The surface covered by this nanobody is a face of β-strands and neighboring loops on a DUF2218 domain-containing protein from Phenylobacterium sp. It mixes hydrophobic side chains with charged ones. All structures here are models, so every effect on binding is a prediction, not a measurement.

Target: MRSSSTIVTDHSHLYMAQLCHHFVDGAVAVLRDREGRIAFEAGEVYLRSSPVTLMILAQAPEPEALSVLEQTVEDQLRRLAEREPDLDVEWRRAPQPVDARP

Starting nanobody: QVQLVETGGGLVQAGGSLRLSCAASGNIEDFDSLGWYRQAPGKQRELVAAITFGGSTKYADSVQGRFTISRDNAKNAVYLQMNSLTPEDTAVYFCNAEGFSPAASFGIDAYWGQGTQVTVSS

Here is the predicted structure of the unmutated complex.
Amino acid sequence: MRSSSTIVTDHSHLYMAQLCHHFVDGAVAVLRDREGRIAFEAGEVYLRSSPVTLMILAQAPEPEALSVLEQTVEDQLRRLAEREPDLDVEWRRAPQPVDARP
Amino acid sequence: QVQLVETGGGLVQAGGSLRLSCAASGNIEDFDSLGWYRQAPGKQRELVAAITFGGSTKYADSVQGRFTISRDNAKNAVYLQMNSLTPEDTAVYFCNAEGFSPAASFGIDAYWGQGTQVTVSS
Repeated sequence: MRSSSTIVTDHSHLYMAQLCHHFVDGAVAVLRDREGRIAFEAGEVYLRSSPVTLMILAQAPEPEALSVLEQTVEDQLRRLAEREPDLDVEWRRAPQPVDARP
Repeated sequence: QVQLVETGGGLVQAGGSLRLSCAASGNIEDFDSLGWYRQAPGKQRELVAAITFGGSTKYADSVQGRFTISRDNAKNAVYLQMNSLTPEDTAVYFCNAEGFSPAASFGIDAYWGQGTQVTVSS
């Protein structure tokens, strides 16, 4: 199951780096240029920054695990973004790819 | 494979208005970000406006209050309304769409149109 959020912010690169560093224990597989990845026990989180947006993708096997990822990342982002308390963080769920089961 | 086609460019006098349209071959609701960029002669491509799937918008300081980005999901199109144009707005305007890849591998798919010329005469 997948869920995504795209946040408008001028601090996208900083927030991405801080999120990747905060979620410790070697879960960060790639933090290069404008992309990052955080591997949690419950699932995975991918990040992309541009000068004006932070794009976040959460992926987990079940709805409750996905909700935990969404909340975990959002809560930490809001702590990091103390100067932007009104960030618009909205998640949308996407269906699994139809042909993902060979 | 998504194709983006810009229309609506042309020559306009200073103080005038233009509306750019971007038609997409794929569903624009599948993108996480849609936007307009521009490139003037001798300059780097710059953001003009962006809109997220959730409806949040961002504008370059130079166009704030004069330009409005919008989308119409039913027509599968993105628009840029440009008012109070000045010669400094003369550029090629590009439509952009970005989103997480639907494939099993994670990544960003990014698509660009070929651009439409906007020329503002004094």

Numbering is sequential along each chain, with no antibody scheme. At the outset, the binder's CDR1 meets target S4, M55 and R92, CDR2 lies along T6, V8 and D88, and CDR3 covers Y46, R48 and M55 to L57. Mutations are always in the binder, and the residues they contact are the target's. Each variant is compared with the template, the best design so far.

What happens with T52Y/F53I/S56R, all in CDR2? Predicted affinity falls sharply. In the template, T52 rests on target T6, F53 lies against R92, and S56 touches V8 and hydrogen-bonds to D88. The variant has no reliable pose, so the loss cannot be traced to any one mutation.

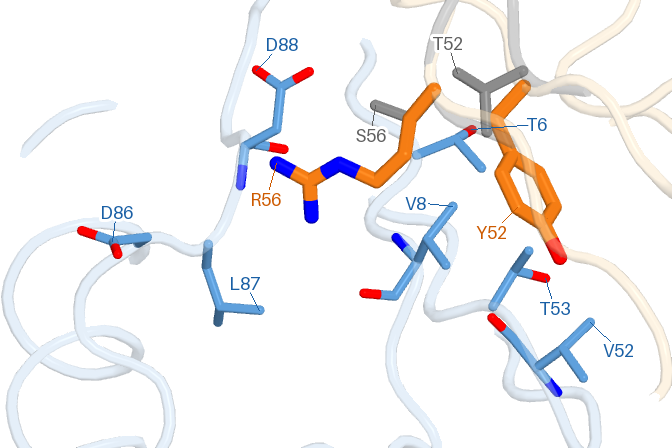
S56R and T52Y are laid onto the template's pose near target T6, V8 and D88, with old side chains gray, new ones orange and target residues blue. These views use one predicted model apiece and draw its polar contacts as dashes; the text goes by what most predictions agree on, which may be fewer bonds.

How does D32N/F106R, in CDR1 and CDR3, compare? It comes out behind in the prediction. D32 hydrogen-bonds to target S4 and forms a salt bridge with R92, whereas neutral N32 bonds to T6 instead. R106 keeps Y46 but leaves L57 and Q59, and sits near the like charge of target R37. The pose shifts, and either change of charge could be responsible.

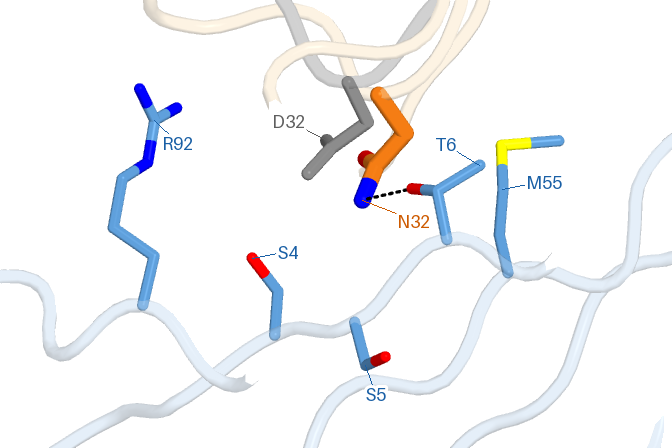
D32N is shown with target S4, T6, M55 and R92.

What does F106L do alone? Predicted affinity is about the same. Leucine retains the contacts with target Y46 and L57 and gives up Q59, suggesting that this patch does not require an aromatic ring.

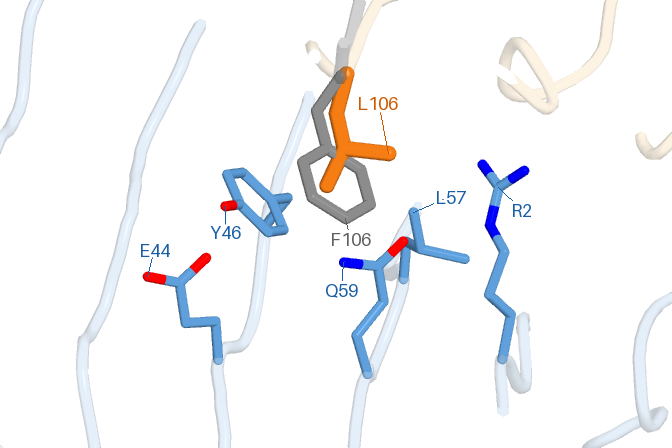
F106L is shown with target Y46, L57 and Q59.

What about F100S/I108M in CDR3? The calculation strongly disfavors it. F100 nestles against target S4, M55, I56 and L57, and I108 against R48 and M55. Serine would probably leave much of that hydrophobic surface uncovered, but the variant cannot be placed with confidence and the mutations are not separated.

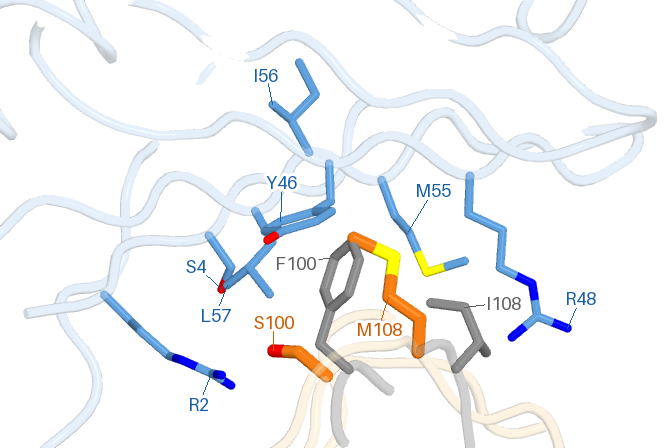
F100S and I108M are shown with target R48, M55, I56 and L57.

What follows from D32G in CDR1? Predicted affinity is lower. Glycine only grazes target T6 and M55, forfeiting the S4 hydrogen bond and the R92 salt bridge. Binder F31 also loses its backbone bond to R92, and a new one from binder I108 to R48 apparently does not compensate. This single mutation points to the value of the aspartate.

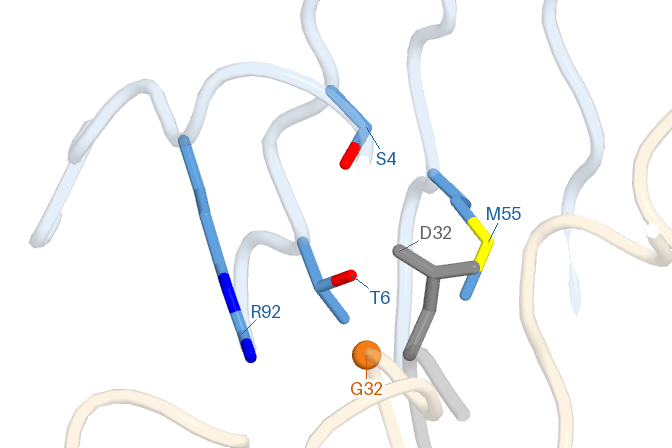
D32G is shown with target S4, T6, M55 and R92.

How does T52M/F100I fare across CDR2 and CDR3? It falls far behind in the prediction, with no dependable pose. Methionine lengthens the side chain against target T6, and isoleucine replaces the flat ring over M55 to L57. Both are hydrophobic, so shape may matter, though either could be the cause.

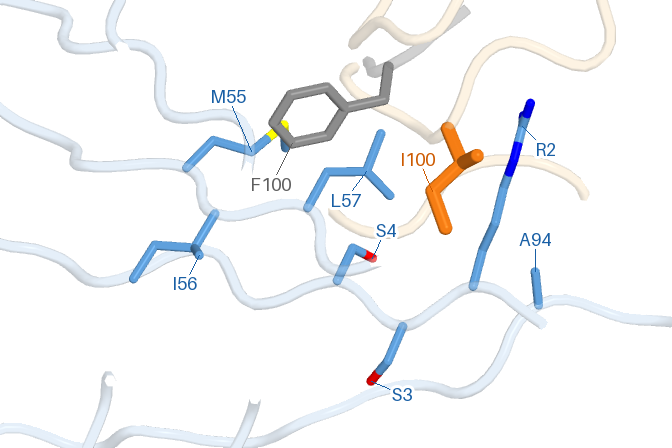
F100I is shown with target S4, M55, I56 and L57.

What is the effect of S56N in CDR2? Predicted affinity falls. Asparagine still hydrogen-bonds to target D88 but no longer lies against V8. It may be giving up that contact without adding a stronger interaction in return.

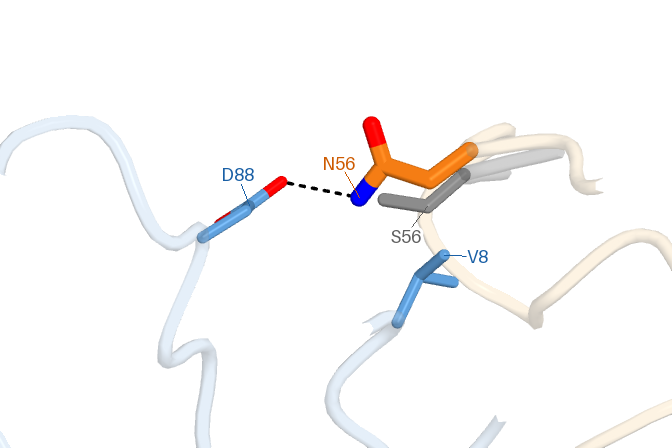
S56N is shown with target V8 and D88.

And T52D, in the same loop? The calculation disfavors it. Threonine's contact with target T6 disappears, and aspartate finds no steady partner. The pose shifts, adding CDR3 contacts but breaking the backbone bonds from binder E29 and F31 to R92 and the bond from binder S56 to D88. A carboxylate seems ill suited to this spot on the strand.

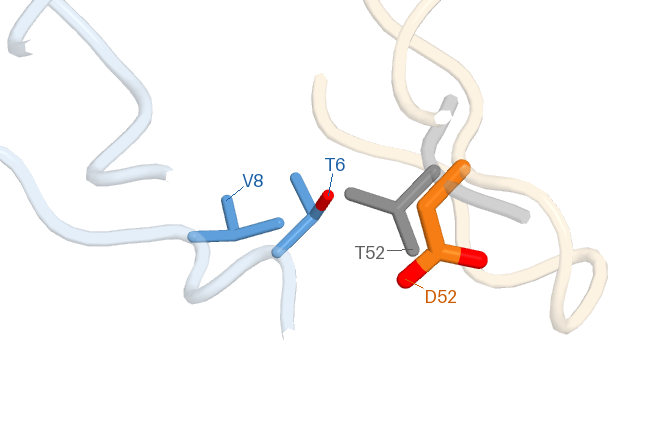
T52D is shown with target T6 and V8.

What does P102L/F106P do in CDR3? Predicted affinity rises, and this variant becomes the template. P102 only brushes target R2 and P97, while L102 settles against P97 and makes a backbone hydrogen bond to D99. P106 keeps just Y46. Moving the proline may reshape the loop helpfully, but neither mutation can take the credit alone.

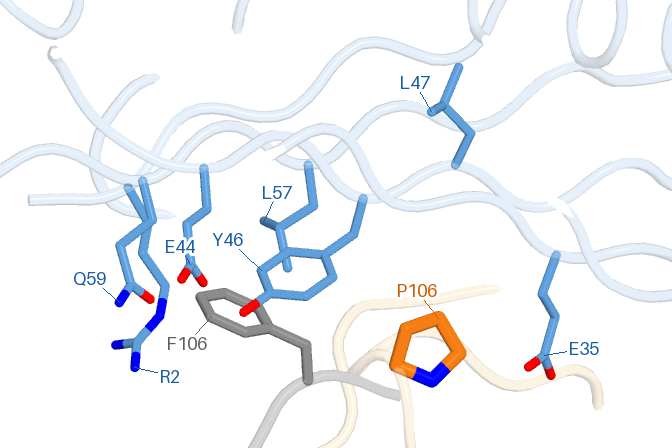
F106P is shown with target Y46, L57 and Q59.

How does S33T/P106N/Y111V, spanning CDR1 and CDR3, compare? It is behind in the prediction. Position 33 remains barely in contact, and N106 adds target L57 and a hydrogen bond to Q59, while V111 loses the tyrosine's contact with V98. That loss, or the removal of proline's rigidity, may outweigh the gains.

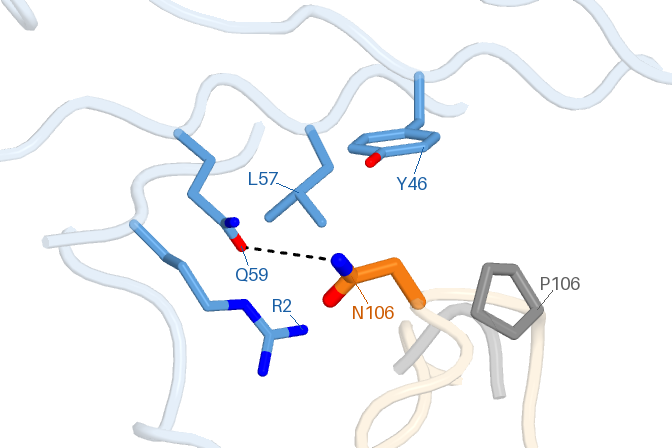
P106N is shown with target Y46, L57 and Q59, with the old binder laid onto the new pose.

What happens with F100W in CDR3? Predicted affinity is higher, making this the new template. In the preceding model, F100 lies toward target R2, L57 and P97, with a backbone bond to V98. Tryptophan instead spreads across Y46, L47, R48, M55, I56 and L57. Its larger ring probably covers this mostly hydrophobic patch more fully.

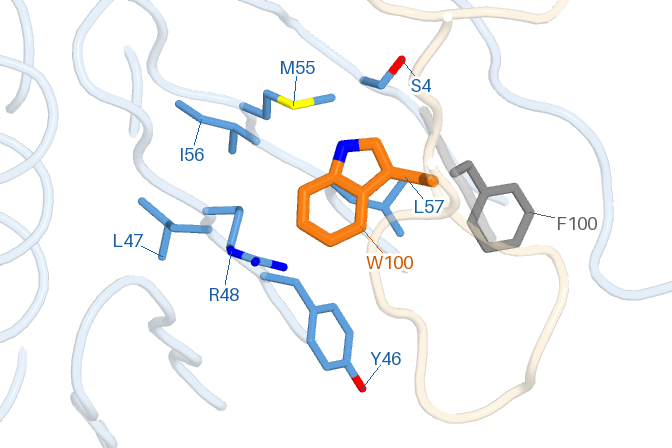
F100W is shown with target Y46, L47, R48, M55, I56 and L57.

What of F53P in CDR2? The prediction is essentially unchanged, and the template stays. Proline rests against target R92 as phenylalanine does, so a ring need not be aromatic here. New bonds from binder D32 to T6 and binder E98 to R48 bring no net gain.

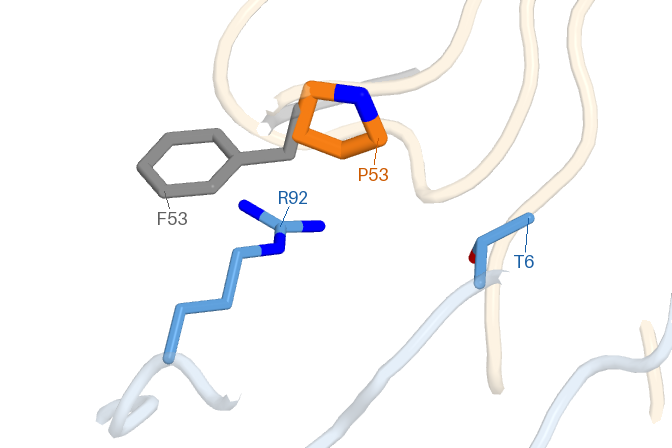
F53P is shown with target T6 and R92.

How does S33L/G54N/S56R, in CDR1 and CDR2, fare? It comes out ahead in the prediction and becomes the template. L33 reaches target T53, where serine has no steady contact. N54 hydrogen-bonds to D88 and E90, which glycine only skims, and R56 trades serine's V8 contact and D88 hydrogen bond for a salt bridge to D88. Donors and a positive charge plausibly suit this acidic loop, though their shares are unknown. S56R also appears in the first variant, so it is unlikely to explain that loss by itself.

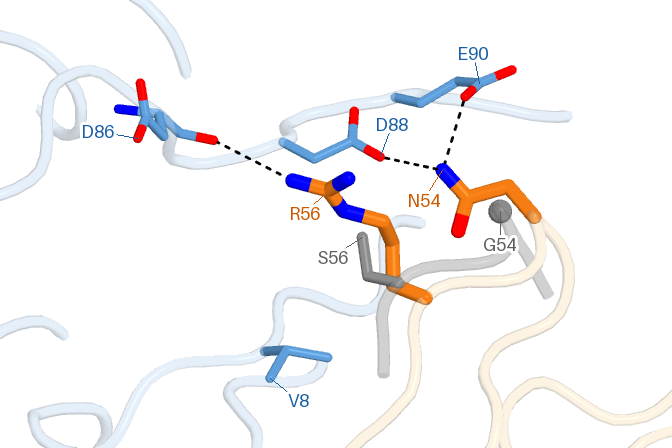
S56R and G54N are shown with target V8, D88 and E90.

What does F53W/W100Y/S105I do to CDR2 and CDR3? Predicted affinity drops. Y100 hydrogen-bonds to the backbone of target M55 but abandons Y46, L47 and R48. W53 leaves S5 and T6 for E90 and W91 while keeping R92, and binder D32 loses its bond to T6. Position 105 scarcely meets Y46 either way. The smaller ring at 100 is a likely contributor, but it is not tested alone.

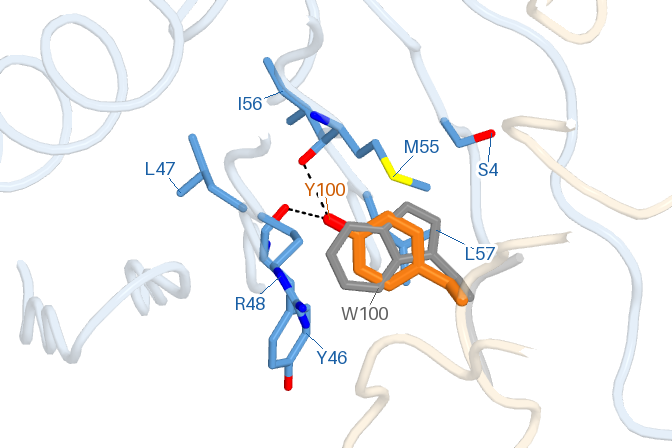
W100Y is shown with target Y46, R48, M55 and L57.

What about L102Y in CDR3? The variant is level with the template in the prediction. Leucine now only grazes target R2 and Q96, whereas tyrosine lies against R2 and P97. Extra contact at this edge of the site seems to count for little.

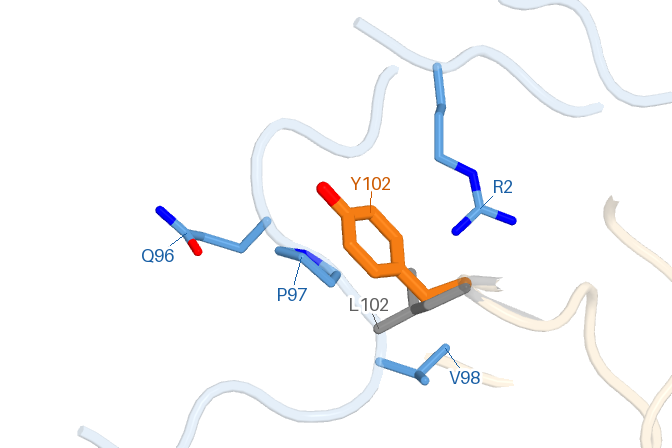
L102Y is shown with target R2, Q96 and P97.

How does T52Y/T57H in CDR2 compare? Predicted affinity is far lower. Y52 only brushes target T6, V8 and D88, and H57 loses a faint contact with V8. As the pose shifts, binder D32 parts from T6 and M55, and binder L33 moves from T53 to T6. Both variants with T52Y fare poorly, hinting that the ring is too bulky, although neither isolates it.

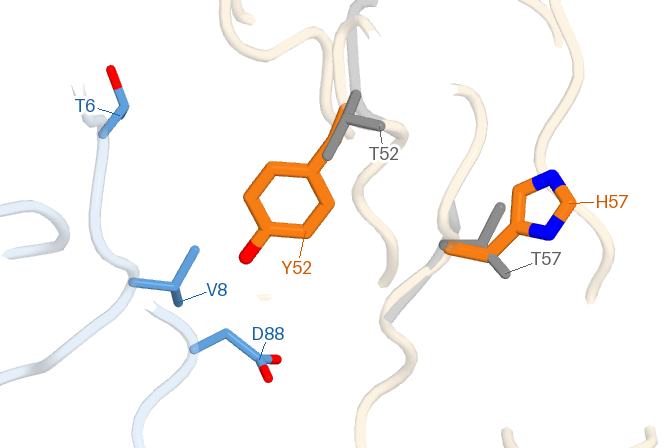
T52Y and T57H are shown with target T6, V8 and D88, with the old binder laid onto the new pose.

What comes of L102E/I108V in CDR3? Predicted affinity holds steady, and the template is kept. E102 gains a salt bridge with target R2 and touches P97, while V108 preserves isoleucine's contacts with R48 and M55. The bridge may be too exposed to help, or the smaller valine may offset it.

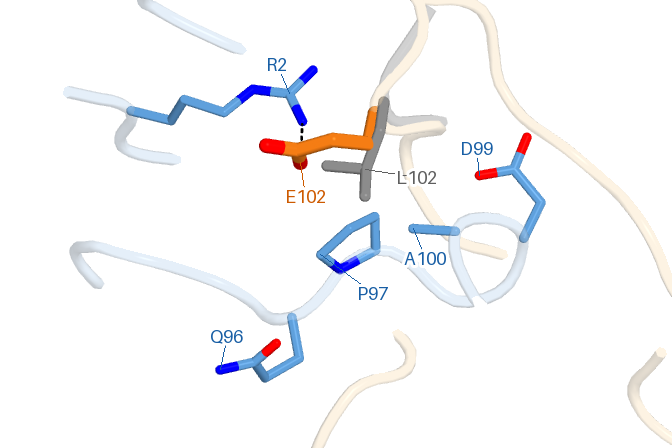
L102E is shown with target R2, Q96 and P97.

What does D32W/R56Y do in CDR1 and CDR2? It is heavily disfavored by the calculation and yields no trustworthy pose. Neutral rings replace the residues that form salt bridges with target R92 and D88. Lost charge pairing and added bulk are both plausible causes.

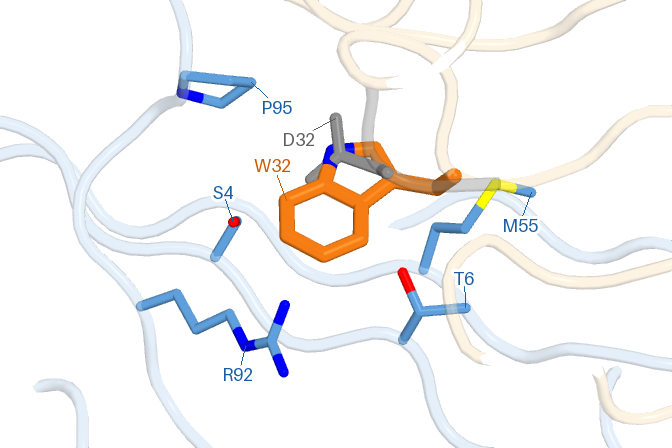
D32W is shown with target S4, T6, M55 and R92.

The best design carries S33L/G54N/S56R/F100W/P102L/F106P. Its predicted affinity is far higher than the starting nanobody's, and its interface is modeled with confidence.

Final nanobody: QVQLVETGGGLVQAGGSLRLSCAASGNIEDFDLLGWYRQAPGKQRELVAAITFNGRTKYADSVQGRFTISRDNAKNAVYLQMNSLTPEDTAVYFCNAEGWSLAASPGIDAYWGQGTQVTVSS

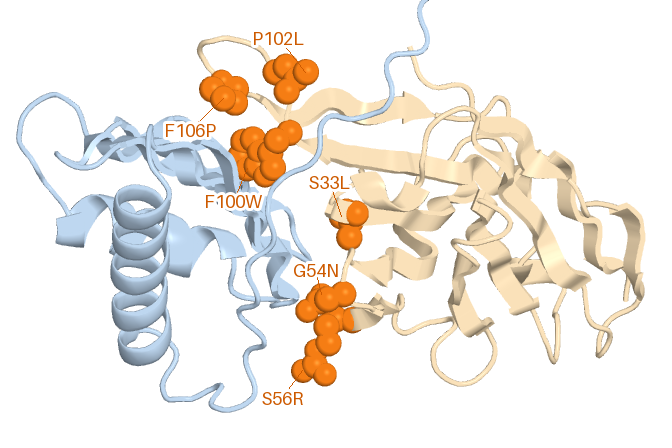
The final complex is shown with the target pale blue, the binder pale orange and the side chains that differ from the start as orange spheres.

Against this target, the predictions favor a broad aromatic at binder position 100, best of all tryptophan, over target Y46 to R48 and M55 to L57. They favor aspartate at binder 32, paired with target R92 and S4, and threonine at 52 against T6. Binder N54 and R56 facing acidic D88 and E90, with L33 against T53, are favored as a group, as are L102 and P106.

The calculation allows more freedom elsewhere in the binder: phenylalanine or proline at 53, varied side chains at 102, isoleucine or valine at 108, and phenylalanine, leucine or proline at 106 beside target Y46. It argues against removing the acid at 32, placing an acid at 52, or using asparagine at 56. From combined mutations only, it also warns against bulk at 52 and smaller side chains at 100.